# Side-chain replacements in a minibinder for an AraC effector-binding domain protein

The target was an AraC effector-binding domain-containing protein from Prauserella muralis, and the sequence used may represent just one of its domains.

Target sequence: MRYDVTLHNTPRRTALARRGKTWLETLDETIRTLTASLYPRAERHRLIPSGPPEVAYLSAFAPDVPLLIEARLPVAGAERLRPGHQAPLVTLPPRRCASTVHHGAYDGIGAAYRALEEWVVEHRQRPVGPPTETYLVGPGETDRVAEYRTEISIPVAG

Starting binder, 90 residues: GRDPIENLVYVAINNGFAVVNLVEMMIEKEGNKDKEYFEELEELREELKEIMRKAEDGEISPEEALDKVKEVKKRVSEVAKRFFKDLKKQ

Predicted complex (target, then binder):
């Protein structure tokens, strides 16, 4: 499967966010738990999801140290919150990103990462932050893993 | 259609492949020259395919398949731990 890499600019976005630590063998469960937990929080604060959930990989792998990840749910309506609200909001700054979309089961997703990283080097782009996975179509949308669509993106300068 | 328990097996297998691919990528980025790590990862990939086949054929129950996938993911994680510990020794 060939991967098309695109450059694009993301706008400033507001998102609910939650960090978690995980081991590699439980990564999928942690991603599912963290991302699912953000939707009741959006409802509680009357925030409207404005895009698919994302996970950023904030730490590199190291033996005997869990991975640090951050789940994010872009939302609208944060400007209507009262001062002193307790919603766990973050601001996602505007960024220039290189990205590609992986279709289907995850058994080939490493190739998407490889294609993205090779493209970034070949086009003389400089990574400036952690990679992010955006679950465009995932288990919340379909029962069929063949229908999954996962965007992988890296913020770049250059 | 596939029943909900069997679909959980497909999802678990998919997640197993994701962990194998992630570890393979980590090892590749370090410039690994020892083929044994990649051969071990490929064996684990084949185990995932075999678990899926057996569950589809009814040779093992969905619950047994989920347990086997969990064990494969643990072994993949141990490959990563072993690689990075060996890297530090050099």

The site on the target consisted largely of loops. One region held L24, E25 and the helical D28, and another ran from F61 to D64. A third led from A105, Y106 and D107 into a helix bearing I109, G110, Y113 and R114, while D143, R144, V145 and Y148 formed a further patch. The binder met this surface mainly with its first and third helices.

All structures and effects on binding were computed, with a structure prediction model judging each interface, and none was measured. Each variant was built from and compared with the working design, meaning the best one up to that point. Replacement positions always refer to the binder.

## N to D at position 7

Replacing N with D at position 7 was predicted to destabilize the complex severely. N7, in the first helix, had only grazed the target's D143, and the variant could not be placed reliably on the target. Aspartate resembles asparagine in shape but is negatively charged, so repulsion from D143 was a plausible cause. The starting design was retained.

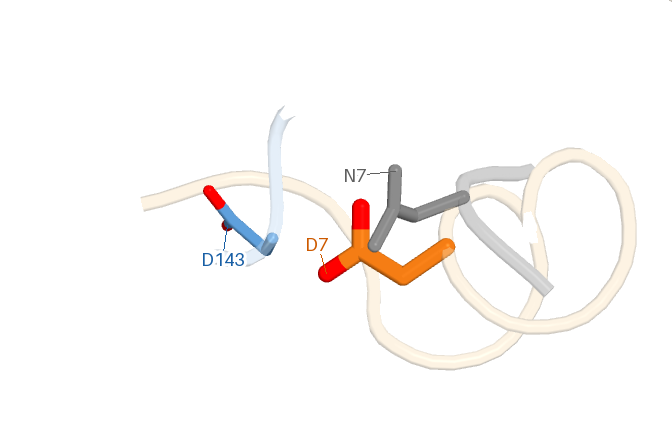
N to D at position 7 beside the target's D143, with the old side chain gray, the new one orange and target residues blue. In every panel, a dashed line is a polar contact in that particular model; the discussion ignores those that don't recur across predictions.

## F to L at position 84

With F to L at position 84, predicted affinity decreased sharply. F84, in the third helix, had rested against the target's F61 and P63, whereas the variant had no dependable binding pose. Leucine is still hydrophobic, but it lacks the broad, flat face that suits packing against phenylalanine and proline rings. The replacement was discarded.

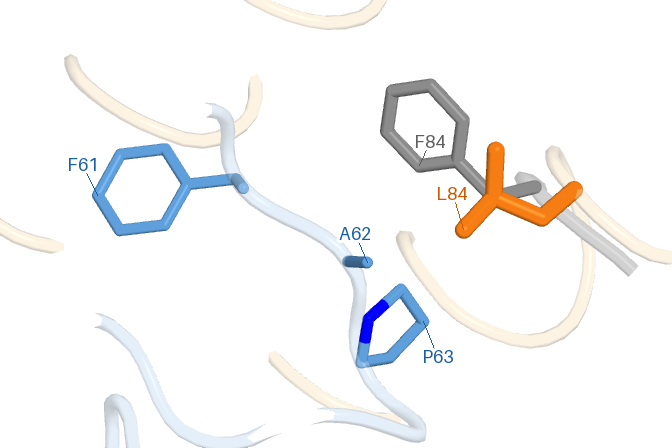
F to L at position 84, with the target's F61, A62 and P63.

## E to K at position 28

E to K at position 28 was computed to be highly unfavorable. The binder's E28, in the first helix, had formed a salt bridge with the target's R114. The variant's placement was uncertain, but lysine would put a positive charge where arginine previously had a negative partner, probably turning attraction into repulsion. E28 stayed.

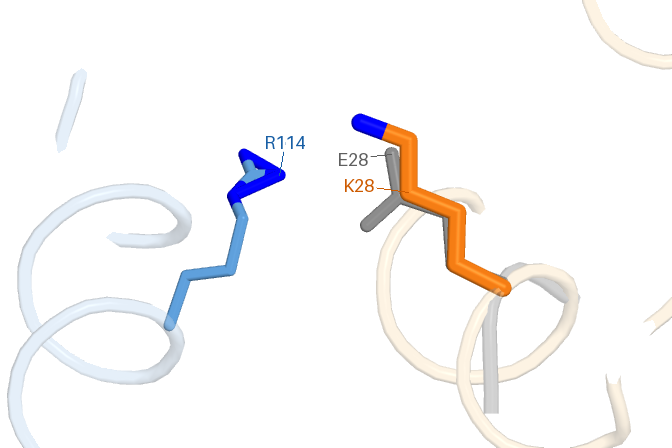
E to K at position 28 near the target's R114, with the variant laid onto the earlier design's pose.

## E to R at position 28

Predicted affinity decreased with E to R at position 28, though less steeply than with lysine. Again no trustworthy pose emerged, leaving the difference between the two basic residues unexplained. Neither could form a salt bridge with the target's R114, which suggested that the negative charge mattered here. Glutamate was kept.

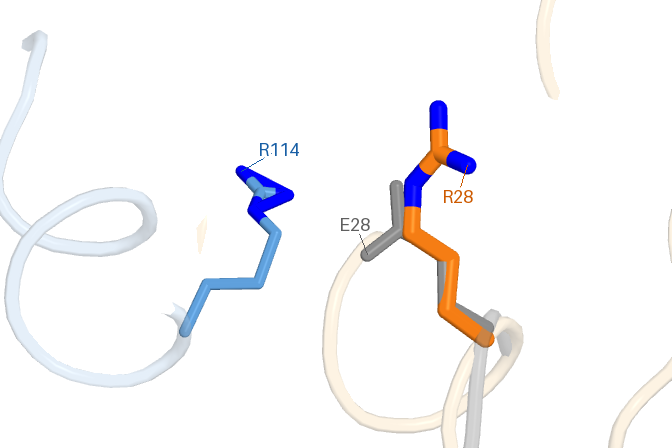
E to R at position 28, overlaid on the earlier design's pose beside the target's R114.

## Y to E at position 10

Y to E at position 10 was predicted to stabilize the complex. In the first helix, Y10 had made only glancing contact with the target's V145, while E10 packed against it. The smaller, more flexible side chain may have fitted this patch more easily, although it formed no salt bridge. The binder's R2 also came near the target's R144, a like-charge pairing unlikely to have helped. This variant became the working design.

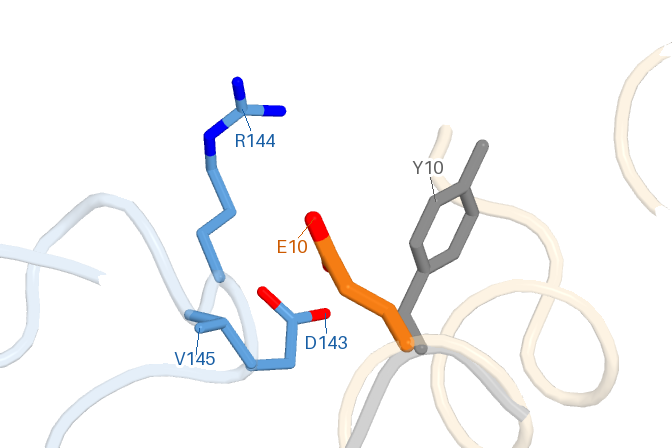
Y to E at position 10, with the target's D143, R144 and V145.

## F to S at position 17

Predicted affinity was essentially unchanged by F to S at position 17. Both side chains lay against the target's D107 from the first helix, despite their very different sizes. The aromatic ring apparently contributed little beside this charged loop residue. With no clear gain, the working design kept F17.

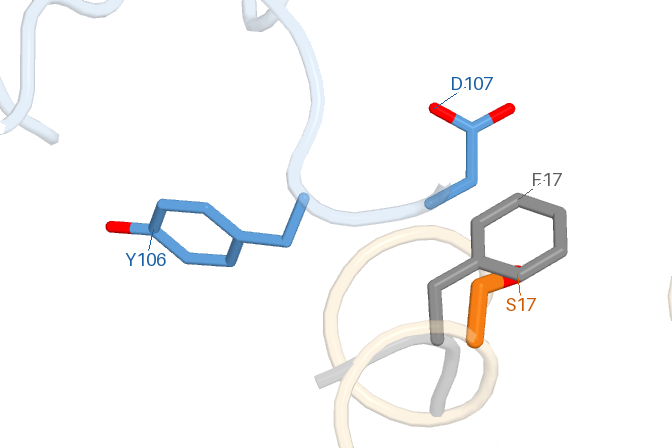
F to S at position 17, next to the target's Y106 and D107.

## N to R at position 21

The replacement of N with R at position 21 was predicted to destabilize the complex strongly. From the first helix, N21 had hydrogen-bonded to the backbone of the target's Y106 and packed against I109. The model found no convincing arrangement for the variant. A backbone partner offers little positional freedom, and the much longer arginine was probably unable to reproduce the short amide's fit. It was not adopted.

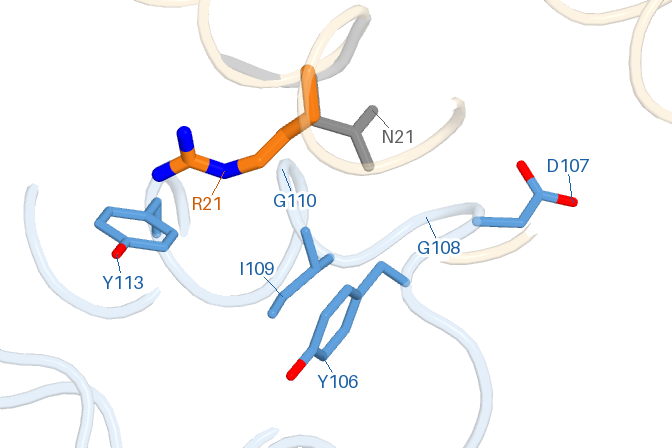
N to R at position 21, with the target's Y106 through G110 and Y113.

## N to F at position 14

N to F at position 14 was computed to be very unfavorable. N14, also in the first helix, had nestled against the target's A105, Y106 and V145 while hydrogen-bonding to the Y106 backbone. How the variant would sit remained unresolved. A phenyl ring cannot make an amide's hydrogen bonds and may also have been too bulky for this space, so the likely cost was both polar and steric. N14 remained.

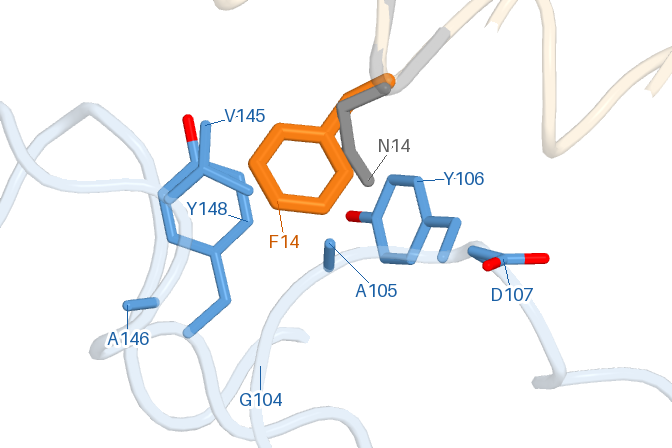
N to F at position 14, superimposed on the earlier design's pose among the target's G104 through D107, V145, A146 and Y148.

## F to Y at position 17

F to Y at position 17 was computed to be roughly neutral. Tyrosine preserved the contact with the target's D107 and also touched Y106, but its hydroxyl gained no hydrogen bond to the target. Together with the serine variant, this suggested a tolerant position where an added contact need not bring a benefit. The working design stayed as it was.

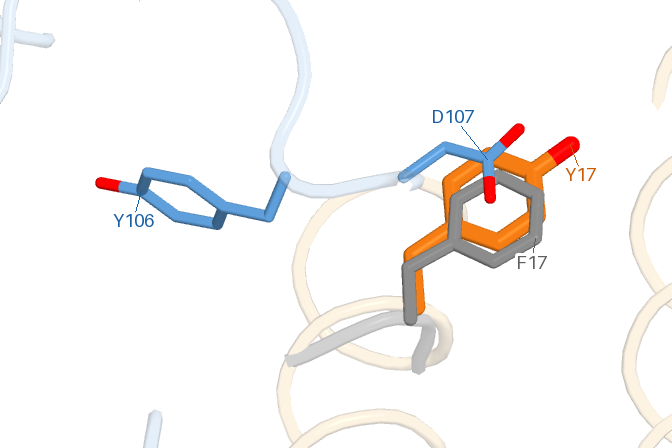
F to Y at position 17, alongside the target's Y106 and D107.

## N to E at position 7 and E to W at position 24

Combining N to E at position 7 with E to W at position 24 decreased predicted affinity. E7 pressed against the target's D143, bringing like charges together. Farther along the first helix, the binder's E24 had formed a salt bridge with the target's R114, which W24 merely brushed.

Either change could have been responsible, although the result agreed with the earlier sign that an acid at position 7 was poorly suited to D143. Both were dropped.

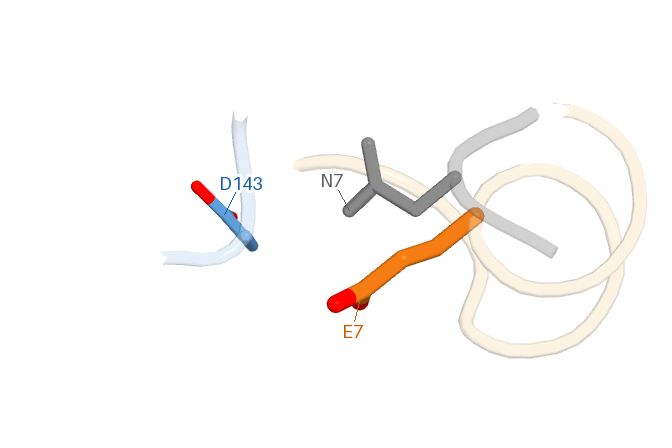
N to E at position 7, beside the target's D143.

## E to M at position 10 and F to M at position 84

E to M at position 10, together with F to M at position 84, was predicted to destabilize the complex greatly. E10 had contacted the target's V145, and F84 had covered F61 and P63. The double variant yielded no credible pose. Losing the ring at position 84 echoed the leucine variant, but the effects of the two methionines could not be separated. Neither was carried forward.

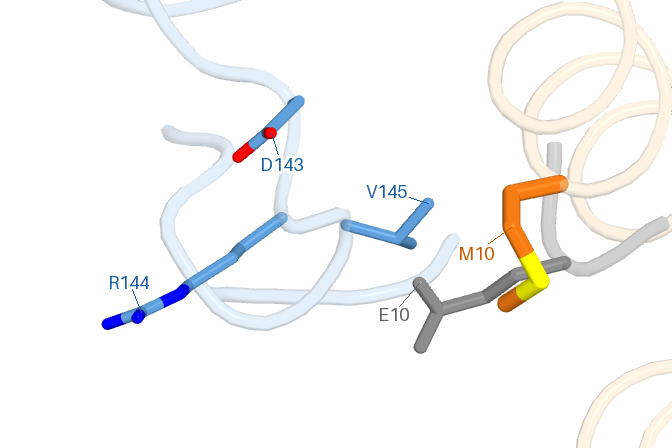
E to M at position 10, with the target's D143, R144 and V145.

## N to Q at position 14 and M to F at position 26

Predicted affinity fell steeply with N to Q at position 14 and M to F at position 26. Q14 kept asparagine's contacts with the target, including the hydrogen bond to the Y106 backbone. In the first helix, M26 had lain against the target's L24 and F61, whereas F26 met F61 and P63. The binder's S77 also stopped packing against the target's E25.

Two larger side chains may have shifted the fit, but these modest contact changes did not explain so large a loss or reveal which replacement caused it. The pair was set aside.

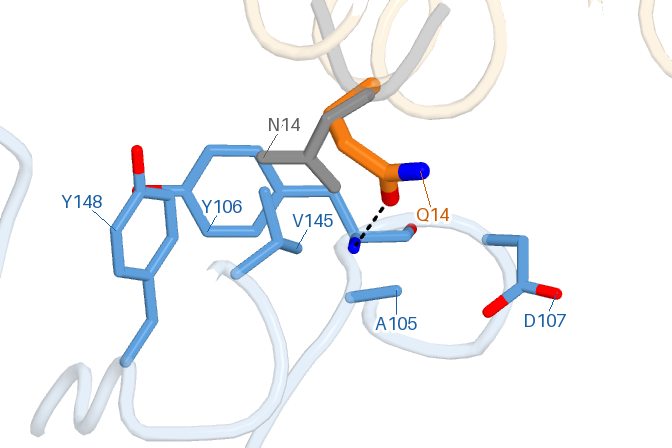
N to Q at position 14, with the target's A105, Y106, D107, V145 and Y148.

## V to L at position 11

V to L at position 11 was computed to be strongly unfavorable. V11, in the first helix, had lightly touched the target's V145 and Y148, while L11 skimmed only Y148. Elsewhere, the binder's E28 gained packing against the target's R114, and M26 lost contact with the target's L24. Leucine's extra length may have been awkward here, but the contacts gave no clear reason for the size of the effect. Valine was retained.

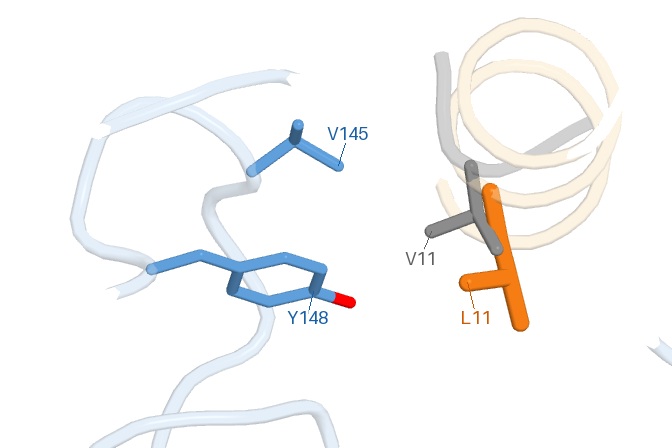
V to L at position 11, near the target's V145 and Y148.

## M to L at position 25

Predicted affinity increased with M to L at position 25. From the first helix, M25 had packed against the target's Y113, and L25 extended that contact to G110 and R114. Branched leucine probably fitted better against the target helix, where glycine's lack of a side chain leaves room.

The binder's M26 again lost contact with the target's L24, suggesting that this loss alone had not caused the previous variant's decline. L25 joined E10 in the working design.

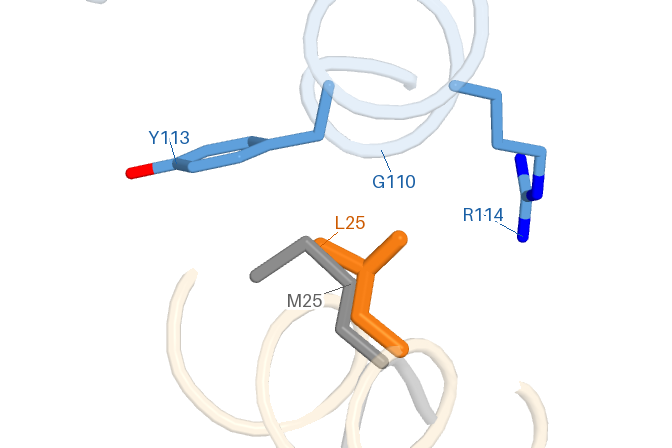
M to L at position 25, against the target's G110, Y113 and R114.

## K to N at position 73

K to N at position 73 was predicted to destabilize the complex substantially. K73, in the third helix, had packed against the target's E25, hydrogen-bonded to its backbone and formed a salt bridge with D28. No reliable pose was obtained for the variant. Short, neutral asparagine presumably lacked both the reach and the charge to serve this acidic patch. K73 was kept.

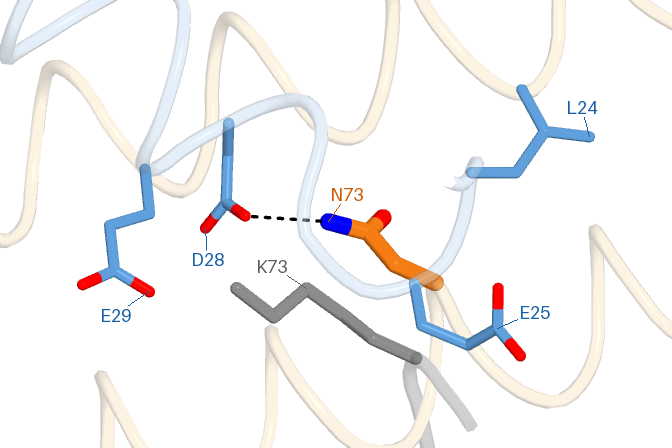
K to N at position 73, with the target's L24, E25, D28 and E29.

## V to I at position 19 and F to W at position 84

V to I at position 19, paired with F to W at position 84, was computed to be favorable. In the first helix, I19 packed against the target's L24, which V19 had only just reached in the working design. F84 had lain on the target's F61 and P63, whereas W84 lay along A62, P63 and D64 and hydrogen-bonded to D64. Tryptophan offers both a broad ring and a hydrogen-bond donor, a plausible match for this partly acidic loop.

Other contacts shifted too. The binder's L22 reached the target's F61, and R2 packed against D143 and hydrogen-bonded to its backbone. The binder's S77 lost its hydrogen bond to the target's E25, and K85 lost its packing on P63 and salt bridge with D64. Neither replacement could be credited alone, and both entered the working design.

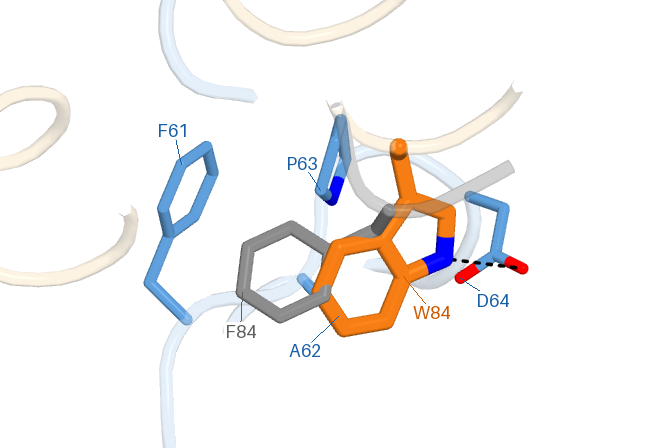
F to W at position 84, with the target's F61, A62, P63 and D64.

## A to M at position 18 and N to Q at position 21

With A to M at position 18 and N to Q at position 21, predicted affinity decreased by a wide margin. M18, in the first helix, contacted the target's Y106 as alanine had. Q21 still packed against I109 and G110 and added G108, but its hydrogen bond went to the backbone of G110 instead of Y106. Three binder contacts disappeared elsewhere: R2 packing on D143, the E24 salt bridge with R114, and A80 packing on F61.

The added bulk may have displaced the helix, though the blame could not be assigned to either replacement. The working design was left unchanged.

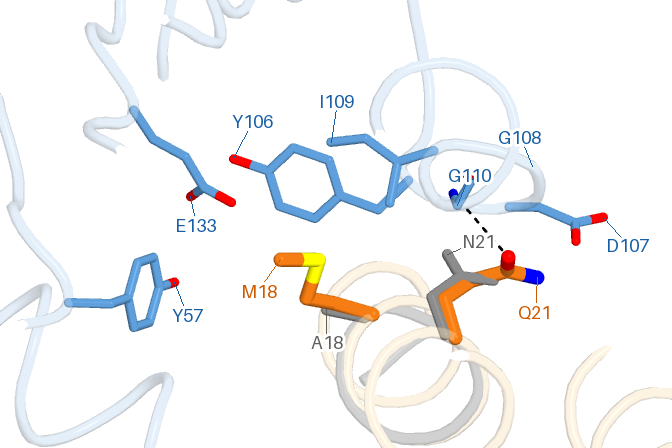
N to Q at position 21 and A to M at position 18, with the target's Y57, Y106 through G110 and E133.

## The resulting design

The best design overall carried Y to E at position 10, V to I at position 19, M to L at position 25 and F to W at position 84. Its interface was modelled with confidence, and its predicted affinity was far higher than that of the starting design.

Final binder sequence: GRDPIENLVEVAINNGFAIVNLVELMIEKEGNKDKEYFEELEELREELKEIMRKAEDGEISPEEALDKVKEVKKRVSEVAKRFWKDLKKQ

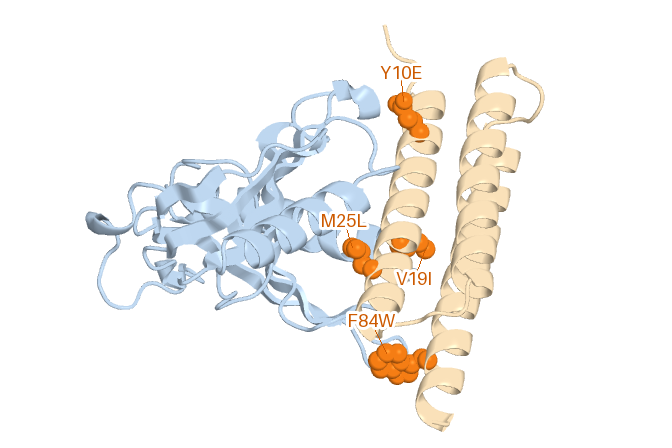
The whole final complex, with the target pale blue, the binder pale orange and side chains that differ from the start as orange spheres.

## What this target wants from a binder

The predictions favored short amides at binder positions 14 and 21, hydrogen-bonded to the backbone of the target's Y106. They also favored complementary charges, with glutamate at position 28 facing the target's R114 and lysine at position 73 facing its E25 and D28. In the final model, the binder's E24 also paired with R114, R45 and K49 with D107, and K88 with D64, and N15 hydrogen-bonded to D28, although none of these was tested alone.

For packing, the predictions favored leucine at position 25 against the target's Y113 and R114, and a large aromatic residue at position 84 against the loop around P63. Tryptophan there was favorable in combination with isoleucine at position 19. Glutamate was preferred to tyrosine at position 10, while position 17 tolerated both serine and tyrosine.

The predictions argued against acids at position 7 near the target's D143, basic residues at position 28, and the loss of the ring at position 84 or the lysine at position 73. They also discouraged extra bulk at positions 11, 14 and 21, and possibly at 18 and 26, which were enlarged only alongside other replacements.